# Reading a Sulfur Carrier's Surface: Lessons from One Minibinder

## The chemical problem

The target is the molybdopterin synthase sulfur carrier subunit from Caldilineaceae, a small protein. The site poses a mixed problem: aromatic and other nonpolar side chains lie beside charged ones, and a loop offers backbone polar groups along one edge. A binder must cover the greasy parts without leaving the polar ones unsatisfied.

Target sequence: MQINVRLFATLRQIAGWRQQTMELPDGATLSDALAEIDRRFPALNIKSRTFYAAVNQEYAKGPQLLKEGDEVAIFPPVSGGC

The starting binder is a 68-residue minibinder. Its helix 1 and helix 2 both touch the target.

Starting binder sequence: SESDSVILPKVYVRFMYRIDEQGKIENEEDEIFQKEISYLMRKYENGEKFTKEDKERIKKLAKKFLKQ

This is the structural model for those sequences.
């Protein structure tokens, strides 16, 4: 299945992009998406940083199931914003 | 309480989407919201306890951004 990944604030500058698509196995969760993002874009360093995530503009946690066309957004911590 | 720990990230996400849609903070009201949200989110991220005043502010922000 294909999802849309969207980065906010300083994460855009670190990665060099705002939004792109990503392929995941059917039945993937938000945790699976975050792991794949960390693997493909290690500069974001999301496994060792506090961050917030959303699915379709709603704050979400790792166990949430994803479906075709979902938007997964990632936000940096406030203390790390700039 | 436990509701504060869920409400604040929801408020933060909604505010960040609002600012992104506008392109920037352009008015005094959103500047005030940014300062309040930043203050509360820093306390949340540091594990600091919320005062009675902090909790009242969180309730007002939730009504503004989450519209239950």
């Amino acid at each position: 299945m294909q999802i849309n990944v969207r980065l906010f604030a300083t994460l855009r500058q670190i990665a060099g992009w705002r939004q792109q698509t990503m392929e995941l196995p059917d039945g993937a969760t938000l945790s699976d998406a975050l792991a794949e993002i960390d693997r493909r874009f290690p500069a974001l360093n999301i496994k060792s940083r506090t961050f917030y995530a959303a699915v379709n503009q709603e704050y979400a946690k790792g166990p949430q199931l994803l479906k075709e066309g979902d938007e997964v957004a990632i936000f940096p911590p406030v203390s790390g914003g700039c | 309480s436990e509701s504060d720990s869920v409400i604040l990230p929801k408020v933060y996400v909604r505010f960040m989407y609002r600012i992104d849609e506008q392109g920037k903070i352009e008015n005094e009201e959103d500047e005030i919201f940014q300062k309040e949200i930043s203050y509360l989110m820093r306390k949340y991220e540091n594990g600091e306890k919320f005062t009675k005043e902090d909790k009242e502010r969180i309730k007002k922000l939730a009504k503004k951004f989450l519209k239950q």

Structures and outcomes alike are computed, not measured: each effect rests on how a structure prediction model rates the interface. Whether any of these designs really binds is unknown. Each mutant is compared with the reference, the best design so far, which at first is the starting binder.

## Helix 1 across the strands

The first mutant carries Y12F. In the reference, binder Y12 sits on helix 1, packs against target Y52, F75 and V78, and hydrogen-bonds to the backbone of P76. What is the impact of Y12F on predicted binding strength?

Prediction: binding strength is essentially unaffected, and the reference stays. F12 keeps the packing and gives up only the hydrogen bond. The aromatic ring probably matters more here than the hydroxyl.

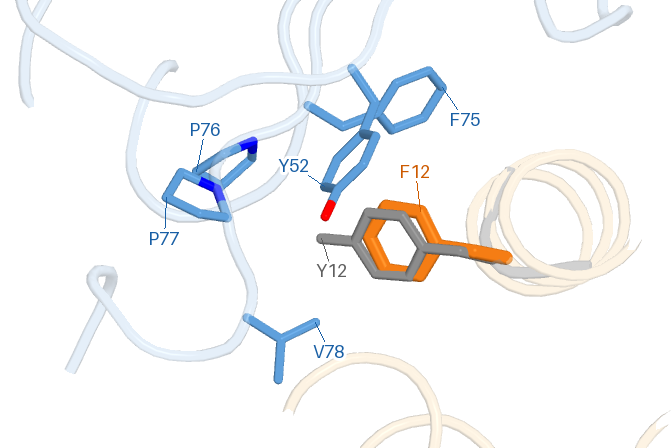
Close-up of Y12F, with the old side chain in gray, the new one in orange and target residues Y52, F75, P76, P77 and V78 in blue. Dashes in these pictures mark polar contacts in a single prediction; some don't hold up in repeat predictions, and the text doesn't count them.

Next comes V6M, near the start of helix 1, where V6 makes only marginal contact with target Y59. Is the mutant's binding stronger or weaker?

Prediction: neither; it is about equal, and the reference is kept. M6 has no lasting contact with the target. A swap of one nonpolar residue for another at the fringe likely has little to act on.

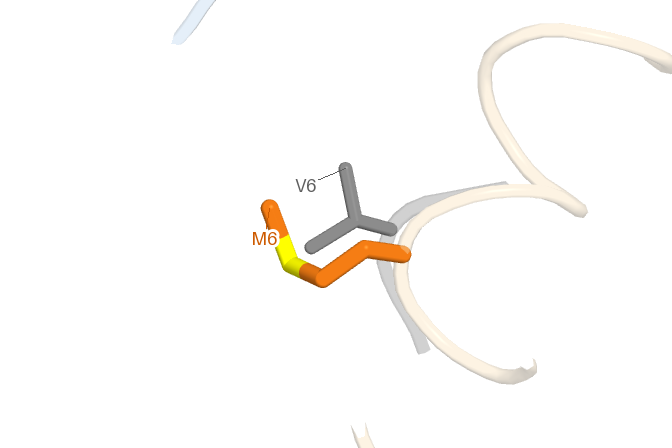
Close-up of V6M, where no target residue is close enough to be drawn.

Now Y17H. Binder Y17, further along helix 1, packs on target R6, F8, Q57, A73 and F75 and hydrogen-bonds to E71. Does the mutation cost anything in binding?

Prediction: yes, binding is lost, and the reference does not change. H17 still packs on F8, Q57 and F75, but contact with R6, A73 and E71 goes. Histidine's smaller, more polar ring probably fills this spot less well.

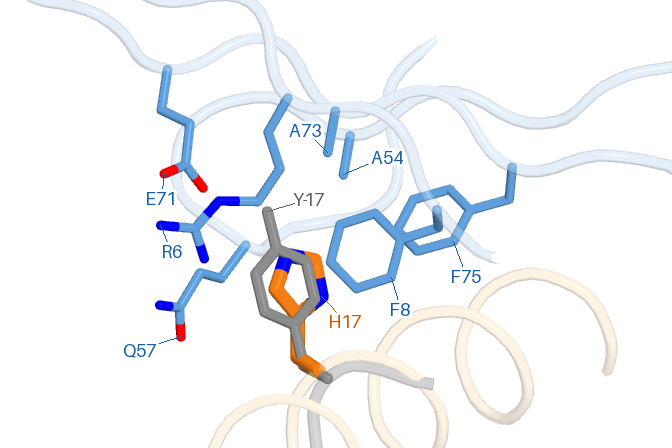
Close-up of Y17H with target residues R6, F8, A54, Q57, E71, A73 and F75.

The same tyrosine, with the same contacts, can instead become arginine: Y17R. How does this alter the way the binder recognises the target?

Prediction: recognition worsens, so the reference stands. R17 forms a salt bridge with E71 and packs on F8 and Q57, but its positive charge lies close to that of target R6. Nearby, Y12 loses F75, V13 loses A54 and M16 loses F8. The new salt bridge apparently does not repay the lost aromatic packing.

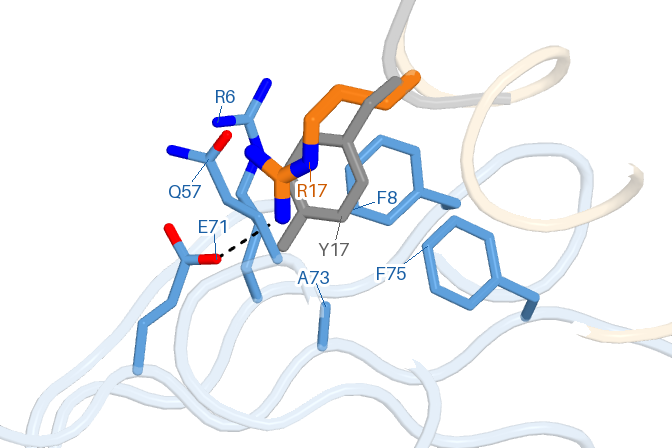
Close-up of Y17R with target residues R6, F8, Q57, E71, A73 and F75.

## The middle of helix 1 and the edge of helix 2

The next mutant combines V13A and E45D. V13, on helix 1, packs on target A54, Y59 and F75. E45, on helix 2, packs on Y52, P77 and V78 and hydrogen-bonds to Y52, to S79 and to the backbone of V78 and S79. What is the impact on predicted binding strength?

Prediction: binding strength falls sharply, and neither mutation is carried forward. A13 touches only F75, and D45 keeps only its hydrogen bond to Y52. Both new side chains are shorter, which may explain the lost reach, but the pair cannot show how the cost divides.

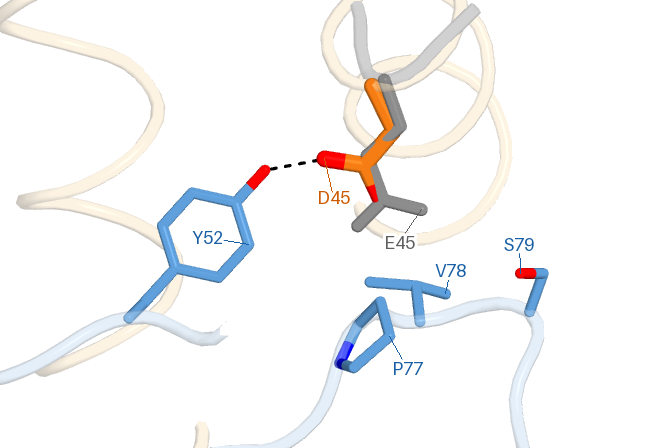
Close-up of E45D with target residues Y52, P77, V78 and S79.

V13I changes the same helix 1 valine, with its contacts to A54, Y59 and F75, into a slightly larger nonpolar residue. Stronger or weaker?

Prediction: neither; binding is about equal, and the reference remains. I13 packs on the same target residues. The extra bulk seems to be tolerated without adding anything visible.

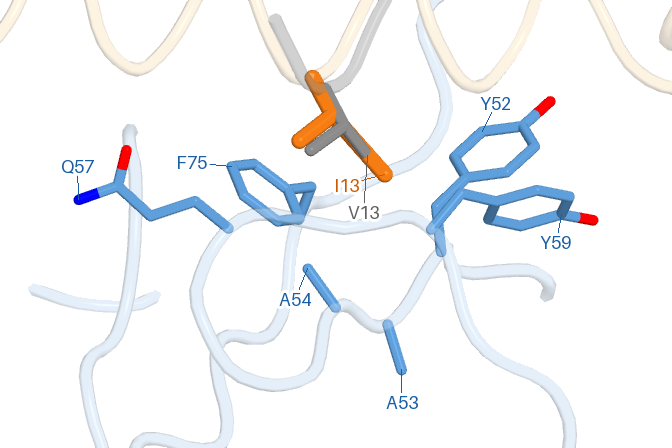
Close-up of V13I with target residues Y52, A53, A54, Q57, Y59 and F75.

Y17E puts a negative charge in place of the tyrosine that packs on R6, F8, Q57, A73 and F75 and hydrogen-bonds to E71. Does it cost anything in binding?

Prediction: yes, a great deal, and the reference is unchanged. The model does not settle on a reliable placement for E17, so its contacts cannot be read. Losing the aromatic ring and bringing a negative charge towards E71 are plausible reasons.

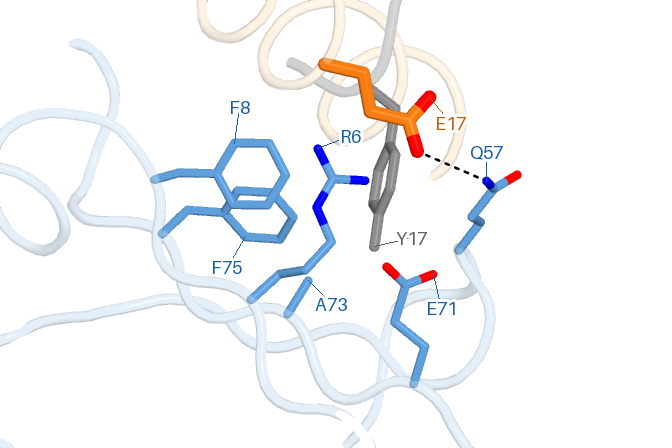
Close-up of Y17E with target residues R6, F8, Q57, E71, A73 and F75.

The following mutant joins Y12L and M16Y, both on helix 1. Y12 packs on Y52, F75 and V78 and hydrogen-bonds to the backbone of P76; M16 packs on F8 and F75. How does the pair alter recognition of the target?

Prediction: recognition worsens, and the reference holds. L12 touches Y52 and Y59 but leaves F75 and V78. Y16 keeps F8 and F75 and adds packing and a backbone hydrogen bond at P76. Around them, P9 loses Y52, K10 loses Y59, and M41 trades V78 for Y59, while V13 gains Q57 and S38 gains V78. Losing the ring at position 12 may hurt, but the two effects are not separated.

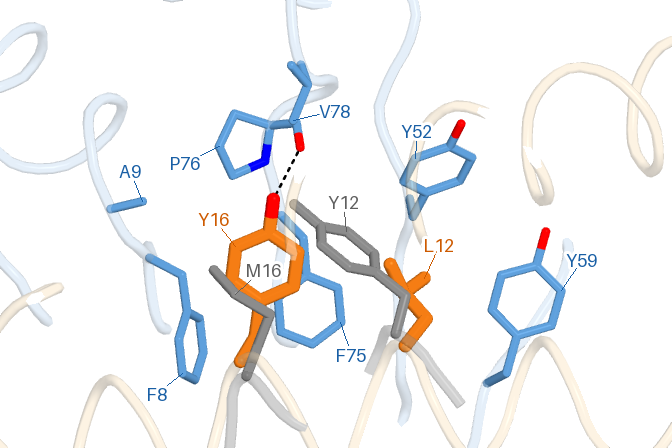
Close-up of Y12L and M16Y with target residues F8, A9, Y52, Y59, F75, P76 and V78.

## Where the two helices share the surface

Here Y17F meets S38F. Y17 has the packing described above and a hydrogen bond to E71; S38, on helix 2, only grazes target V78. What is the impact on predicted binding strength?

Prediction: binding strength is about the same, and the reference stays. F17 keeps all of the tyrosine's packing but not the hydrogen bond, F38 packs on V78, and V13 loses A54. A gain at one position may offset a loss at the other, though this mutant alone cannot tell.

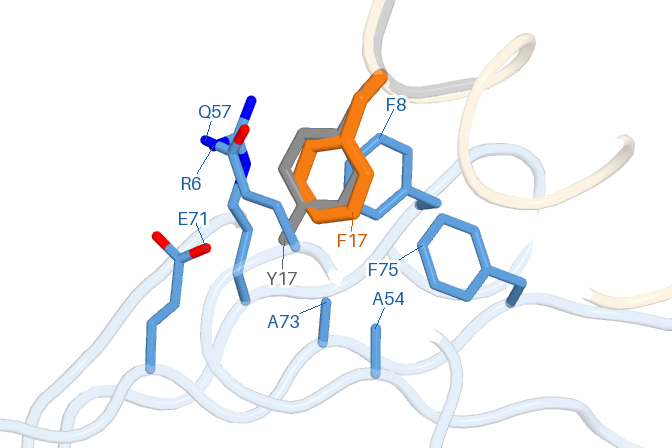
Close-up of Y17F with target residues R6, F8, A54, Q57, E71, A73 and F75.

Another helix 1 pair is P9L with Y12F. P9 packs on target Y52 and Y59; Y12 packs on Y52, F75 and V78 and hydrogen-bonds to the backbone of P76. Is the double mutant stronger or weaker?

Prediction: stronger. It becomes the new reference, carrying both P9L and Y12F. L9 and F12 keep their predecessors' packing, the P76 hydrogen bond goes, V13 gains Q57 and K10 loses Y59. Since Y12F alone is about neutral, P9L or the combination probably matters, but P9L is not tested alone and the contacts barely explain the gain.

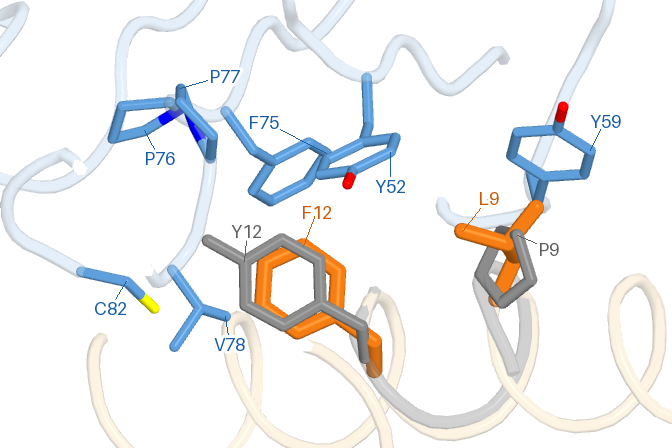
Close-up of P9L and Y12F with target residues Y52, Y59, F75, P76, P77, V78 and C82.

On this reference, the next mutant has M16I and M41E. M16 packs on F8 and F75 from helix 1; M41 packs on Y52 and V78 from helix 2. Does the pair cost anything in binding?

Prediction: yes, binding drops heavily, and the reference keeps both methionines. I16 holds F8 and F75. E41 packs on Y52 and P77 and hydrogen-bonds to Y52, to S79 and to the backbone of V78 and S79, while E45 loses its packing on Y52 and its bond to the V78 backbone. A charge replacing a nonpolar side chain is a likely problem, but M16I may contribute.

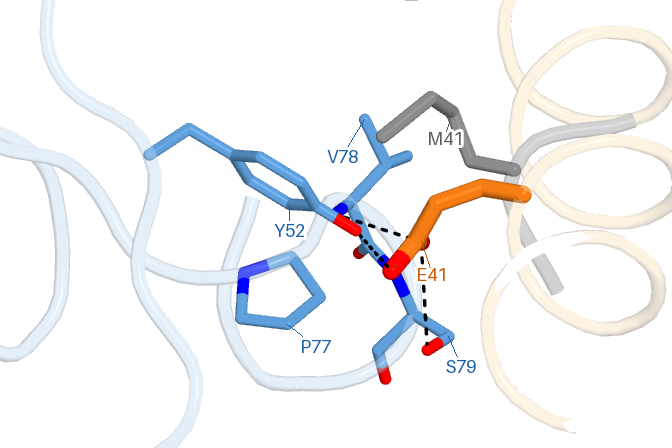
Close-up of M41E with target residues Y52, P77, V78 and S79.

Y17F returns, this time with M41K. Y17 still packs on R6, F8, Q57, A73 and F75 and bonds to E71, and M41 packs on Y52 and V78. How does the pair alter recognition?

Prediction: recognition worsens greatly, and the reference is retained. F17 keeps the packing without the hydrogen bond. K41 still packs on Y52 and V78 and adds a hydrogen bond to the P76 backbone, but F12 loses V78 and V13 loses Q57. The charge at position 41 is a reasonable suspect, though not an isolated one.

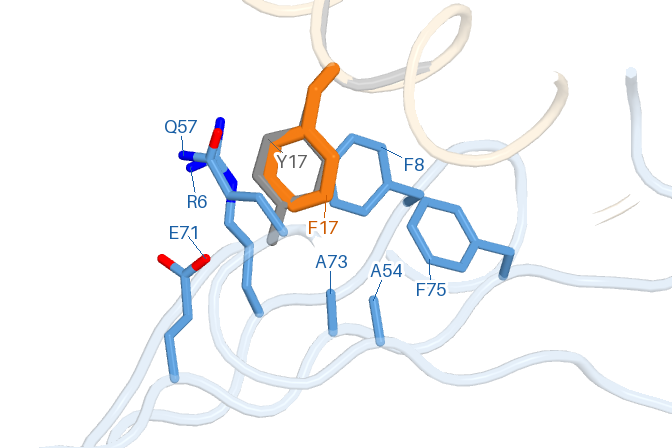
Close-up of Y17F with target residues R6, F8, A54, Q57, E71, A73 and F75.

## Helix 2 beside the loop

E45D now appears by itself. E45 packs on Y52, P77 and V78, with hydrogen bonds to Y52, to S79 and to the backbone of V78 and S79. What is its impact on predicted binding strength?

Prediction: binding strength decreases, and E45 stays in the reference. D45 keeps the Y52 and backbone bonds but loses the bond to the S79 side chain and the packing on V78; R42 also loses V78. The charge is the same, so the shorter side chain is the likely cause.

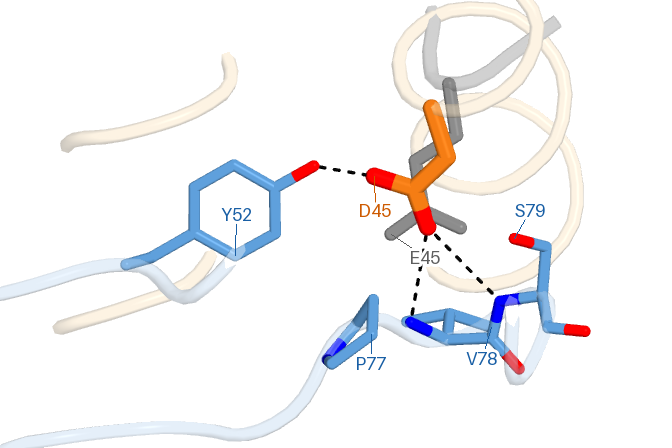
Close-up of E45D with target residues Y52, P77, V78 and S79.

S38F is also tried by itself. S38, on helix 2, makes only slight contact with target V78. Stronger or weaker?

Prediction: stronger. S38F joins P9L and Y12F in the new reference. F38 packs on V78 and C82, and V13 gains E58. A large nonpolar ring probably suits this nonpolar patch better than a small polar serine.

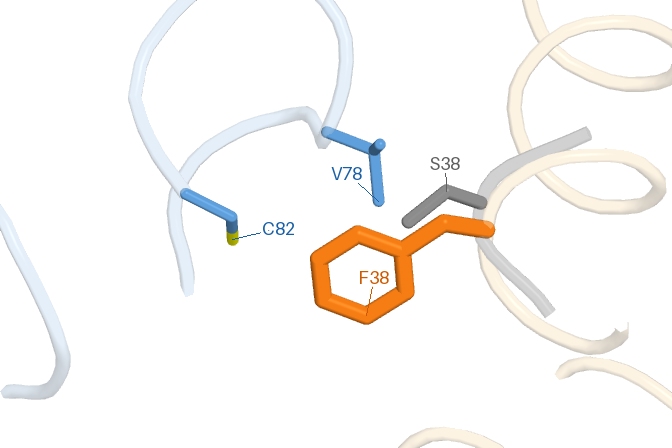
Close-up of S38F with target residues V78 and C82.

K35R changes a helix 2 residue that has no lasting contact with the target. Does it cost anything in binding?

Prediction: no real cost; binding holds about level, and the reference stays. R35 makes no lasting contact either, although R14 loses its hydrogen bond to the Q57 backbone. Keeping the positive charge away from the interface probably changes little.

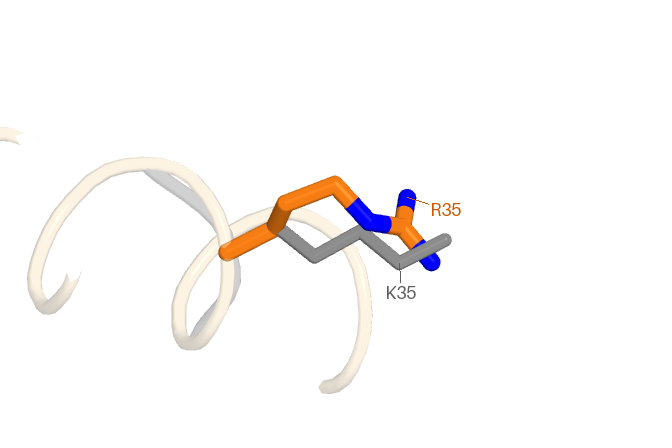
Close-up of K35R, where no target residue is close enough to be drawn.

## The flanks of the interface

The next mutant pairs F12W and R14E on helix 1. F12 now packs on Y52, F75, V78 and C82; R14 hydrogen-bonds to the Q57 backbone and forms a salt bridge with target E58. How does the pair alter recognition?

Prediction: recognition worsens greatly, and the reference keeps F12 and R14. W12 loses F75 but holds Y52, V78 and C82. E14 is left with a marginal contact to Q57. Reversing the charge opposite E58 is a likely penalty, but the larger ring at position 12 may share the blame.

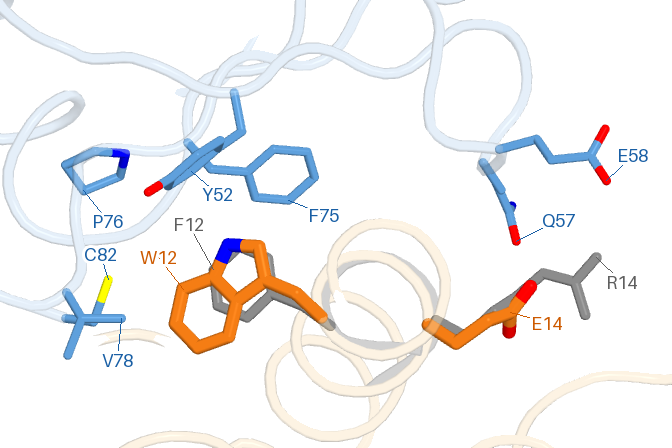
Close-up of F12W and R14E with target residues Y52, Q57, E58, F75, P76, V78 and C82.

E45Q removes the charge from the helix 2 glutamate that packs on Y52, P77 and V78 and bonds to Y52, S79 and the V78 and S79 backbone. What is the impact on predicted binding strength?

Prediction: binding strength decreases, and the reference is unchanged. Q45 keeps the bonds to Y52 and the V78 backbone and the packing on Y52 and P77, but loses S79 and the packing on V78. R42 gains a bond to the S79 backbone and packs on G80, while F38 loses C82. As the two side chains are similar in size, the missing charge probably matters.

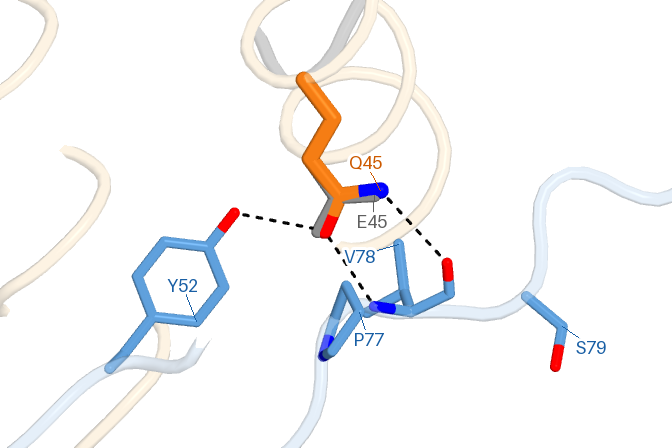
Close-up of E45Q with target residues Y52, P77, V78 and S79.

E45R reverses the charge at that same position, with the same contacts at stake. Stronger or weaker?

Prediction: much weaker, and the reference stands. R45 packs on P77 and bonds to the V78 backbone, but loses Y52 and S79. Elsewhere V13 loses E58, R14 loses the Q57 backbone and F38 loses C82. A positive charge seems a poor substitute for glutamate here.

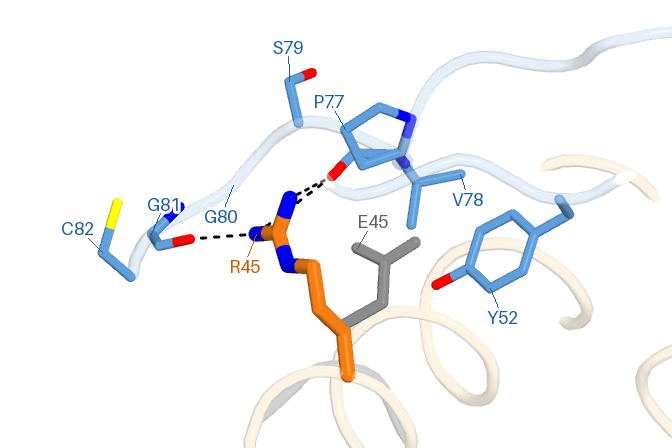
Close-up of E45R with target residues Y52, P77, V78, S79, G80, G81 and C82.

The last mutant combines F38Y and R42E on helix 2. F38 packs on V78 and C82, and R42 packs on V78. Does the pair cost anything in binding?

Prediction: yes, binding is lost, and neither mutation is adopted. Y38 keeps V78 but not C82, E42 has only a weak hold near V78 and S79, and R14 loses the Q57 backbone bond. The added polarity at 38 and the reversed charge at 42 are both possible causes, and the pair does not separate them.

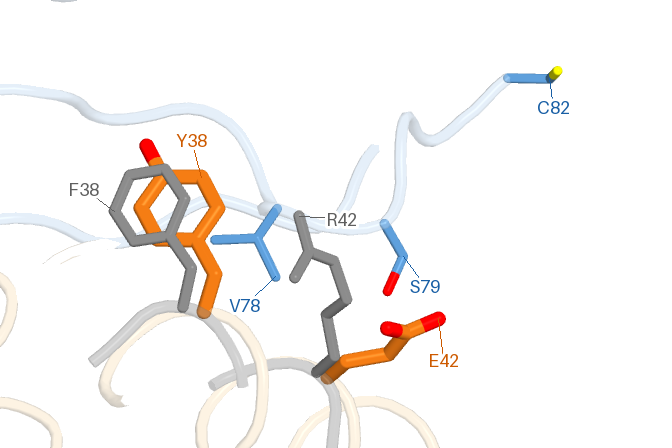
Close-up of F38Y and R42E with target residues V78, S79 and C82.

## What this target wants from a binder

The overall best design is therefore the starting binder with P9L, Y12F and S38F, predicted to bind far more strongly than the start.

Final binder sequence: SESDSVILLKVFVRFMYRIDEQGKIENEEDEIFQKEIFYLMRKYENGEKFTKEDKERIKKLAKKFLKQ

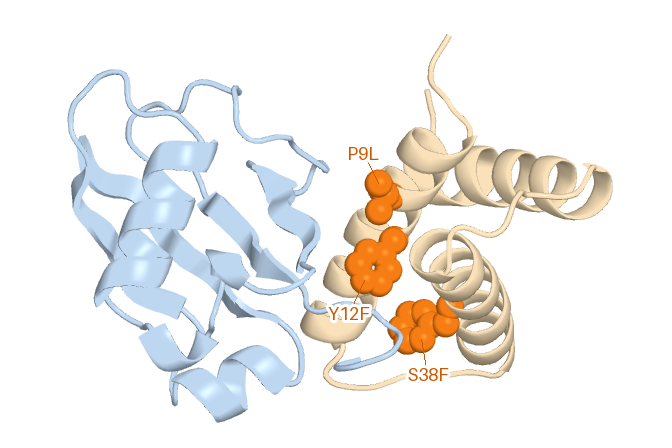
The whole final complex, with the target in pale blue, the binder in pale orange and the side chains that differ from the start as orange spheres.

The predictions favor a nonpolar face on helix 1. Position 9 accepts leucine against Y52 and Y59, though its benefit is seen only together with Y12F. Position 12 suits phenylalanine: the tyrosine hydroxyl looks dispensable, while leucine and tryptophan appear only in weaker double mutants. Position 13 takes valine or isoleucine equally well; alanine is doubtful, having been tried only beside E45D.

Position 17 favors a large aromatic ring against F8 and F75. Histidine, arginine and glutamate all lower predicted binding. Phenylalanine preserves the packing, but its own effect is unresolved because it always comes with another mutation.

On helix 2, position 38 favors phenylalanine over V78 and C82. Position 41 holds methionine against Y52 and V78, and both mutants with a charge there fall sharply, each with a second mutation present. Position 45 gives the clearest polar lesson: keep glutamate, with both its length and its negative charge, facing Y52 and the loop at V78 and S79. Aspartate, glutamine and arginine each do worse when tried alone.

Charge also needs matching at the flanks. R14 pairs with target E58, and D20 with target R6 and R12. Keeping both is sensible, although R14E is tested only alongside F12W and D20 is never varied. Positions 6 and 35, away from lasting contact, look tolerant of the conservative changes tried.

What to avoid, then, is a charge in the nonpolar centre, a shortened or recharged side chain at 45, and the assumption that a new hydrogen bond or salt bridge repays lost packing.